The target was a DUF2147 domain-containing protein.

Target sequence: MRKIFSFFMFLLAYNPISHAGSGEFNDIWLLTRDHILDGKLDPTKKNDEVELSMRLNSHHNKFSGEYAEIKNDSVFIGETYTARGTTLIQFFQYGKTFYVIHNGQKVDNNRYVGTWFAVGNLSGDFELRKK

Starting minibinder sequence: SKELKEKFKPVRKKLYEAEDELYDLRQKKASGSATSAIKAKIISLQKEMFELFKQLQSEELFEPTIDYFLND

Modelled complex:
Amino acid sequence: MRKIFSFFMFLLAYNPISHAGSGEFNDIWLLTRDHILDGKLDPTKKNDEVELSMRLNSHHNKFSGEYAEIKNDSVFIGETYTARGTTLIQFFQYGKTFYVIHNGQKVDNNRYVGTWFAVGNLSGDFELRKK
Amino acid sequence: SKELKEKFKPVRKKLYEAEDELYDLRQKKASGSATSAIKAKIISLQKEMFELFKQLQSEELFEPTIDYFLND
Repeated sequence: MRKIFSFFMFLLAYNPISHAGSGEFNDIWLLTRDHILDGKLDPTKKNDEVELSMRLNSHHNKFSGEYAEIKNDSVFIGETYTARGTTLIQFFQYGKTFYVIHNGQKVDNNRYVGTWFAVGNLSGDFELRKK
Repeated sequence: SKELKEKFKPVRKKLYEAEDELYDLRQKKASGSATSAIKAKIISLQKEMFELFKQLQSEELFEPTIDYFLND
């Protein structure tokens, strides 16, 4: 309980929603993830496809999210970094016993693509697309 | 919290540099073998960061871990 309480309080302190009524900060994003083994799609694994309720703050380079319609304790936390005209992204899915690291880049106004790595030496490609 | 940031910062920087290099290679329309090599490097760096995170999580340091994710 103490650790769960600290996690919730920490999350609330770091991810407040304080924006004027712009729709961009209440947007649903579609996260898809493939499994890649030895440079090819792993036919034994299902692709992930989930909708996230994300808060991408246009005044800051940090964001958070959660599953939009699935009861799951996972939290998504990340940042963007812009250098030399390129916007790069890193975000984590964090739960009690499971976490995923994503690193990628913005490829158009509504879409990030890159590579993910997760517990059990699972990895693959992802796409994060604003709906 | 400060110790967590110092351990993760170099790996995070290398990941951003590798992603930036991949972007440059794609702009130059470099070979598929060159871009595959950089993607392999990115995965290796992600594994390195994950192993650091797993080391620290065994001590149940939720707040320092979250601080790492939310602060530069």

Nothing here was measured experimentally; all structures and binding effects are computational predictions.

The first variant, R12Y, replaced an arginine in the binder's first helix that formed a salt bridge with target Glu79. Predicted affinity fell, and the starting design remained the reference. No reliable pose emerged, but tyrosine has no positive charge, so losing the ion pair was a plausible cause.

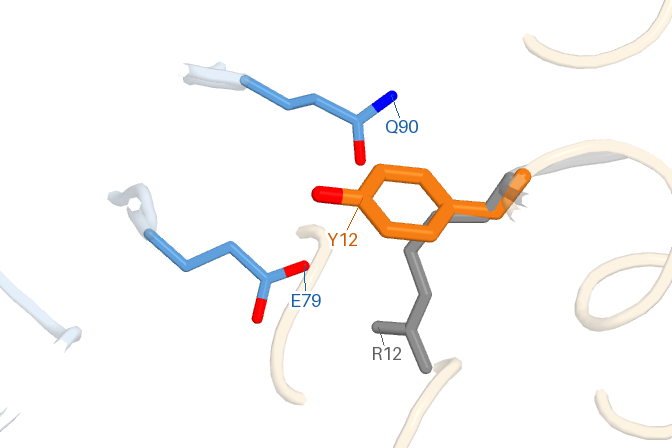
R12Y laid onto the reference pose, with the old side chain gray, the new one orange and target Glu79 and Gln90 blue. Each close-up shows one of several predicted models, with close polar atoms joined by dashes; the description keeps to bonds found in a majority of the models.

Y16Q and K39E came together. Binder Tyr16 had hydrogen-bonded to target Glu79 and rested against Tyr81 and Leu88, while Lys39, in the binder's second helix, paired with target Asp125. By the model, this variant was less likely to bind. Its placement was uncertain. Lost aromatic packing or a new acid facing Asp125 could each have been responsible.

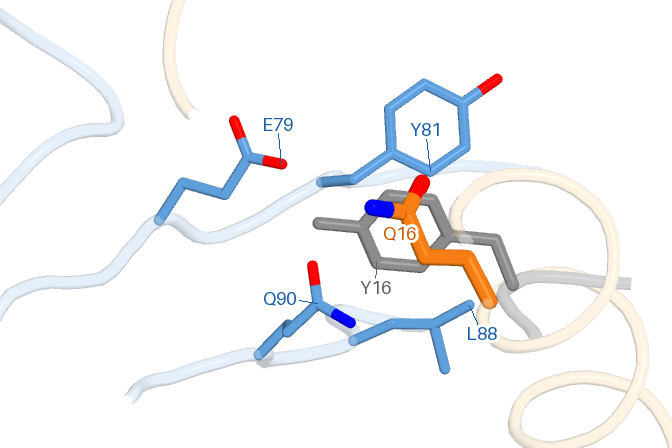
Y16Q laid onto the reference pose, beside target Glu79, Tyr81, Leu88 and Gln90.

R12K changed the binder's partner for target Glu79, and the accompanying M49Q replaced a second-helix methionine lying against target Phe92 and Ile101. Predicted affinity rose, and this variant became the reference. Lys12 kept the salt bridge, while Gln49 retained the packing and added a hydrogen bond to target Gln90. That bond may explain the gain, although neither mutation was tested alone.

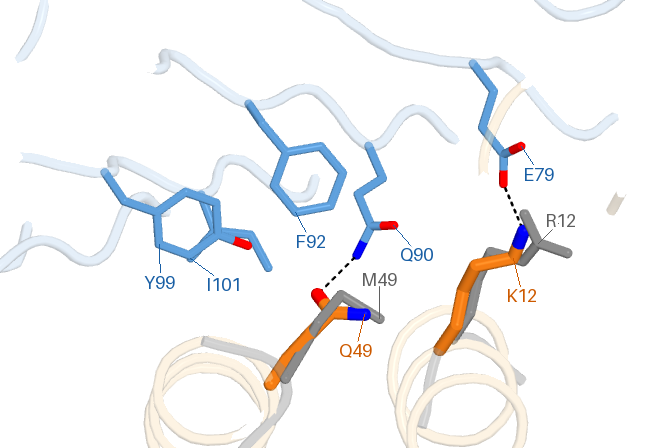
M49Q and R12K with target Glu79, Gln90, Phe92, Tyr99 and Ile101.

I42L altered a second-helix residue that only grazed target Thr115. Predicted affinity fell sharply, and the model found no dependable pose. So slight an original contact did not explain so large a loss.

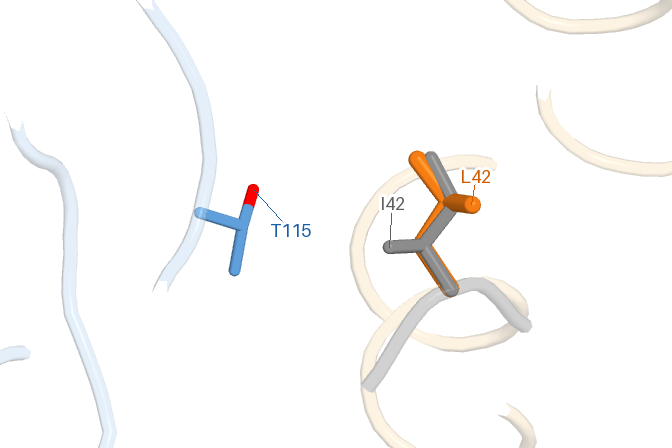
I42L laid onto the reference pose, near target Thr115.

Y23H was combined with Q46S. In the first helix, binder Tyr23 lay against target Thr86 and Gln105. In the second, binder Gln46 touched target Ile101, Asn103 and Phe117 and hydrogen-bonded to Asn103 and the Thr115 backbone. The model rated the variant far less likely to bind and could not place it reliably. Serine was probably too short to reach glutamine's partners, though the smaller ring at position 23 may also have contributed.

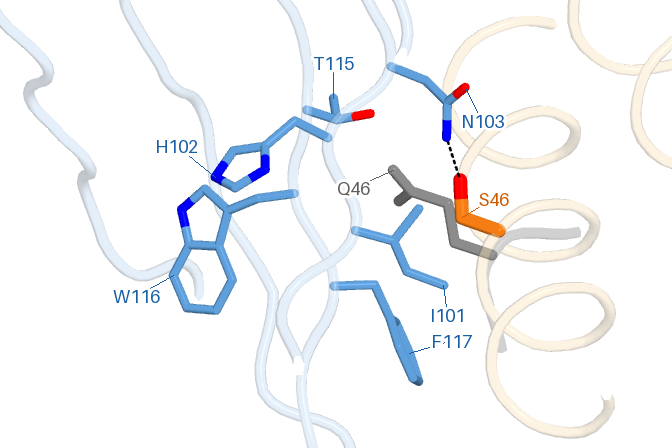
Q46S among target Ile101, Asn103, Thr115 and Phe117.

I43F put an aromatic ring in the second helix where isoleucine rested on target Phe117. Predicted affinity dropped steeply. With no trustworthy pose to inspect, crowding by the larger, rigid side chain was only a possible explanation.

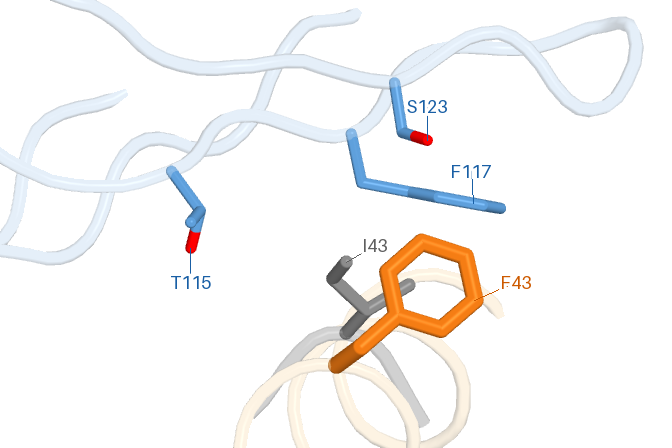
I43F with target Thr115, Phe117 and Ser123.

D20E lengthened a first-helix acid that was salt-bridged to target Arg84. The variant was more likely to bind, by the model, and was adopted as the reference. Binder Glu20 made the same bridge, so the contacts gave no clear reason; the extra methylene may have allowed a more comfortable reach.

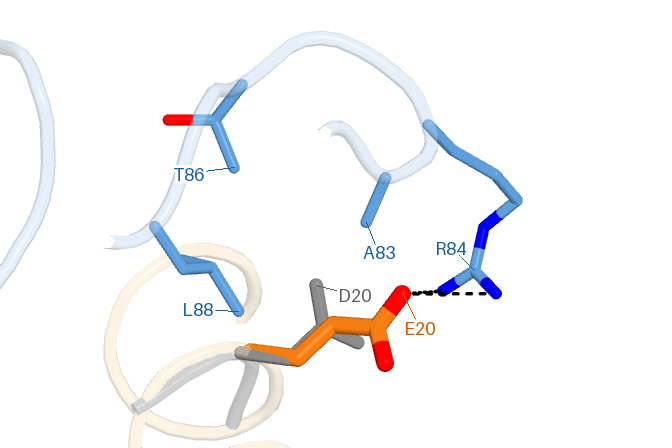
D20E beside target Ala83, Arg84, Thr86 and Leu88.

Y16W enlarged the binder ring that hydrogen-bonded to target Glu79 and packed against it, Tyr81, Leu88 and Gln90. Predicted affinity was about unchanged, and the reference kept Tyr16. Tryptophan lost the hydrogen bond but preserved the packing and also reached target Ile89, suggesting a roughly even trade.

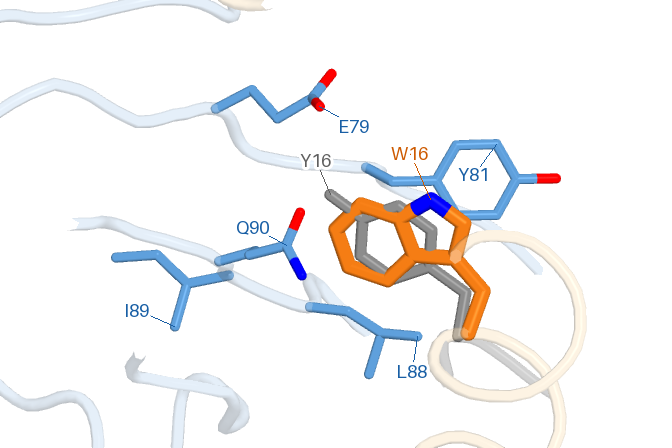
Y16W with target Glu79, Tyr81, Leu88, Ile89 and Gln90.

E19D and K47L changed one residue in each helix. Binder Glu19 had lain against target Leu88, Asn103 and Gly104 and hydrogen-bonded to Gln105, while binder Lys47 leaned on target Phe117. Binding became far less likely in the model, which settled on no clear pose. Aspartate may have fallen short of Gln105, or branched leucine may have suited Phe117 less well than flexible lysine.

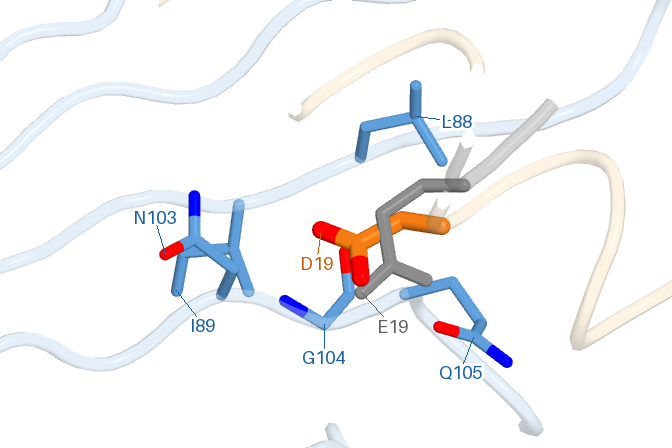
E19D near target Leu88, Asn103, Gly104 and Gln105.

K39Y replaced the binder lysine that paired with target Asp125. Predicted affinity fell a long way, and the pose was unresolved. Because this mutation stood alone, it pointed more directly to a need for positive charge here, although tyrosine's bulk could also have mattered.

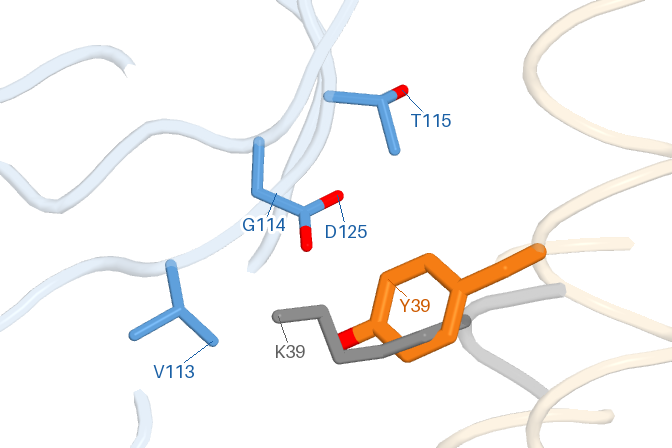
K39Y with target Val113, Gly114, Thr115 and Asp125.

K54R changed a second-helix lysine that had no persistent contact with the target. The modelled likelihood of binding stayed about level, and the mutation was not kept. Arginine found no lasting partner either, as might be expected of a charge-preserving swap outside the main contacts.

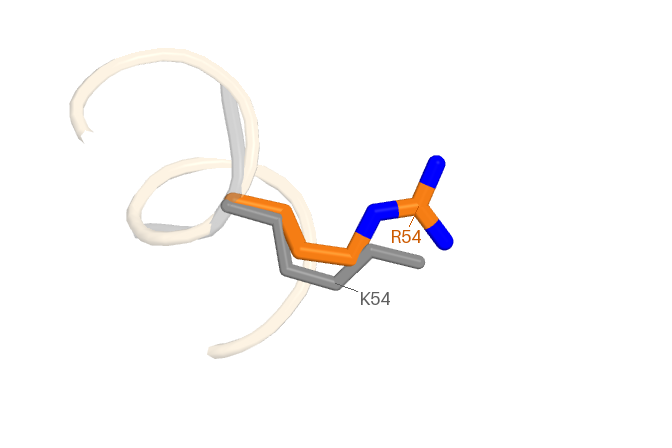
K54R with the old binder laid onto the new pose and no target residue close enough to draw.

D24R and K39T altered two salt bridges, from Asp24 in the binder's first helix to target Arg84 and from binder Lys39 to target Asp125. Predicted affinity fell sharply. Neither new side chain held on to the target, although binder Gln46 gained a contact with target Trp116 and binder Lys12 no longer sat close to the like-charged target Lys62. Losing both bridges probably outweighed those shifts, but their separate costs were unknown.

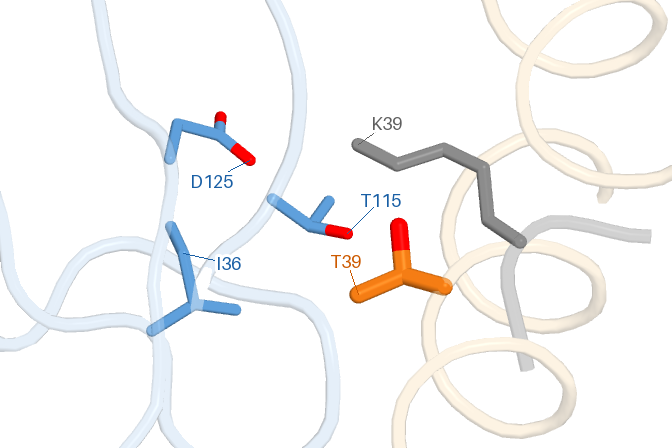
K39T with target Ile36, Thr115 and Asp125.

F62Y added a hydroxyl to a binder loop residue that touched target Tyr94. By the model, binding was about as likely as before, and the reference stood. Tyr62 made no consistent target contact, which suggested that the original one had contributed little.

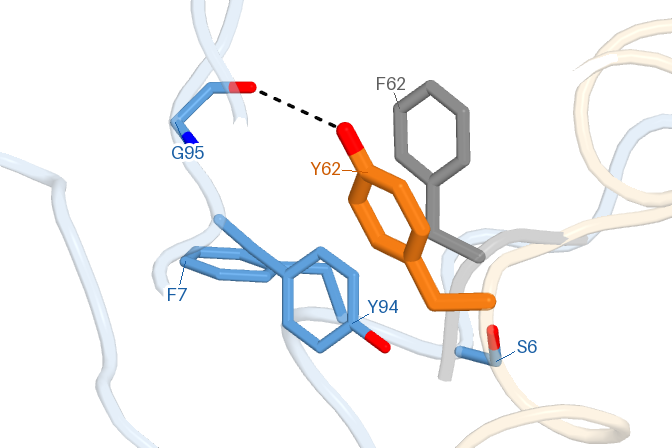
F62Y with the old binder laid onto the new pose, near target Ser6, Phe7, Tyr94 and Gly95.

F50M replaced a second-helix ring seated against target Tyr99, Ile101, Phe117, Ala118 and Val119. Predicted affinity rose, making this the new reference. Methionine kept all those neighbors except Val119. A flexible chain may have fitted this hydrophobic patch more easily than a rigid ring.

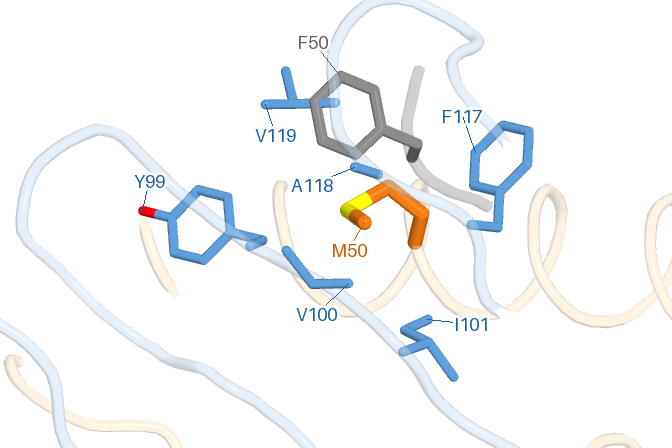
F50M among target Tyr99, Ile101, Phe117, Ala118 and Val119.

E20L was paired with M50L. In the current reference, binder Glu20 rested on target Leu88 and no longer bridged to Arg84, while binder Met50 touched target Tyr99, Ile101, Phe117 and Ala118. Predicted affinity rose greatly, and both mutations were carried forward. Leu20 packed against target Ala83, Arg84 and Leu88, and Leu50 added target Phe92, Val100 and Val119 to methionine's contacts. Binder Phe53 and Lys54 also gained contacts with target Ile77 and Tyr99, respectively, though binder Asp72 came near the like-charged target Glu79. Broader nonpolar packing probably drove the gain, which could not be assigned to either leucine alone.

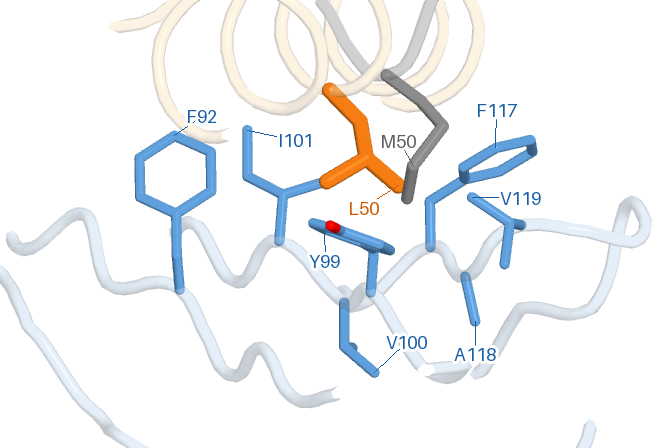
M50L among target Phe92, Tyr99, Val100, Ile101, Phe117, Ala118 and Val119.

Y16W was tried again, now with D24E. Binder Tyr16 still hydrogen-bonded to target Glu79 amid Tyr81, Leu88 and Gln90, and binder Asp24 paired with target Arg84. Predicted affinity held roughly steady, so neither mutation was adopted. Trp16 again exchanged the hydrogen bond for contact with target Ile89, and Glu24 kept the bridge, suggesting that either acid could serve there.

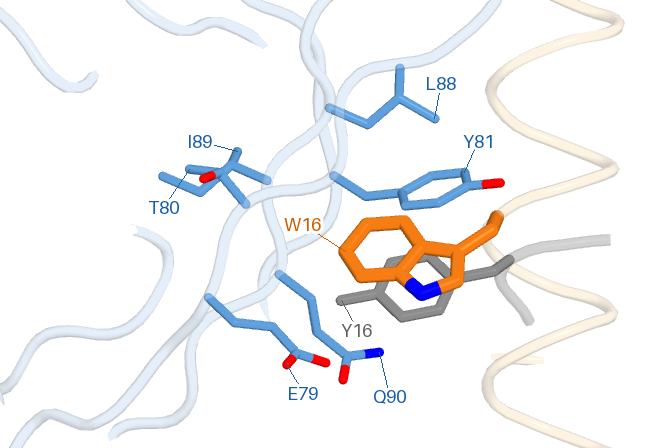
Y16W beside target Glu79, Thr80, Tyr81, Leu88, Ile89 and Gln90.

L15S put a small polar residue in the first helix where leucine touched target Asn103. The variant was about equally likely to bind, by the model, and was not retained. Ser15 hydrogen-bonded to Asn103. Binder Gln46 gained a hydrogen bond to target Thr115 and contact with Trp116, but it and binder Ile43 stopped packing against Thr115, and binder Glu19 lost touch with target Gly104. The new bonds may have offset the lost packing.

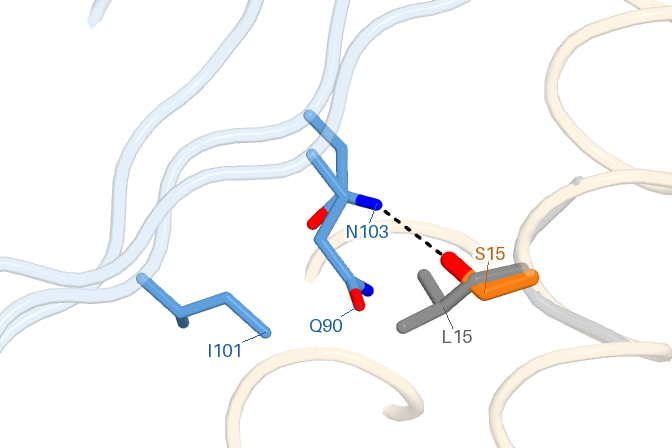
L15S with target Gln90, Ile101 and Asn103.

The best design overall was the E20L and M50L variant, which differed from the start by R12K, D20L, M49Q and F50L. By the model, it was far more likely to bind than the starting design, and its interface was predicted with confidence.

Final sequence: SKELKEKFKPVKKKLYEAELELYDLRQKKASGSATSAIKAKIISLQKEQLELFKQLQSEELFEPTIDYFLND

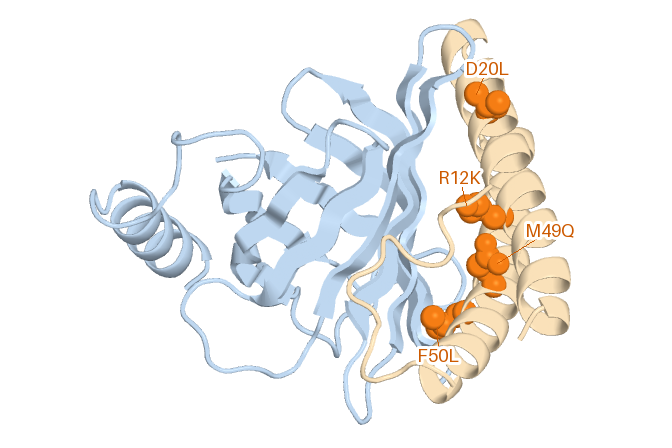
The whole final complex, with the target pale blue, the binder pale orange and side chains that differ from the start as orange spheres.

The predictions favored two helices laid across the target's strands, combining nonpolar packing with specific polar contacts. The best combination placed leucine at binder position 50, against target Tyr99, Ile101 and Phe117, and at position 20, beside target Ala83 and Leu88. Binder position 16 accepted tyrosine or tryptophan. Hydrogen bonds ran from binder Glu19 to target Gln105, Gln46 to Asn103 and Thr115, and Gln49 to Gln90, although these positions were only changed alongside others. The preferred charges were lysines at binder positions 12 and 39, facing target Glu79 and Asp125, and an acid at 24, facing target Arg84.

Binder positions 15, 54 and 62 tolerated the mutations tried. The predictions argued against giving up the salt bridges at 12, 24 and 39, against leucine at 42 or phenylalanine at 43 in place of isoleucine and, more tentatively, against shortening binder Glu19 or Gln46.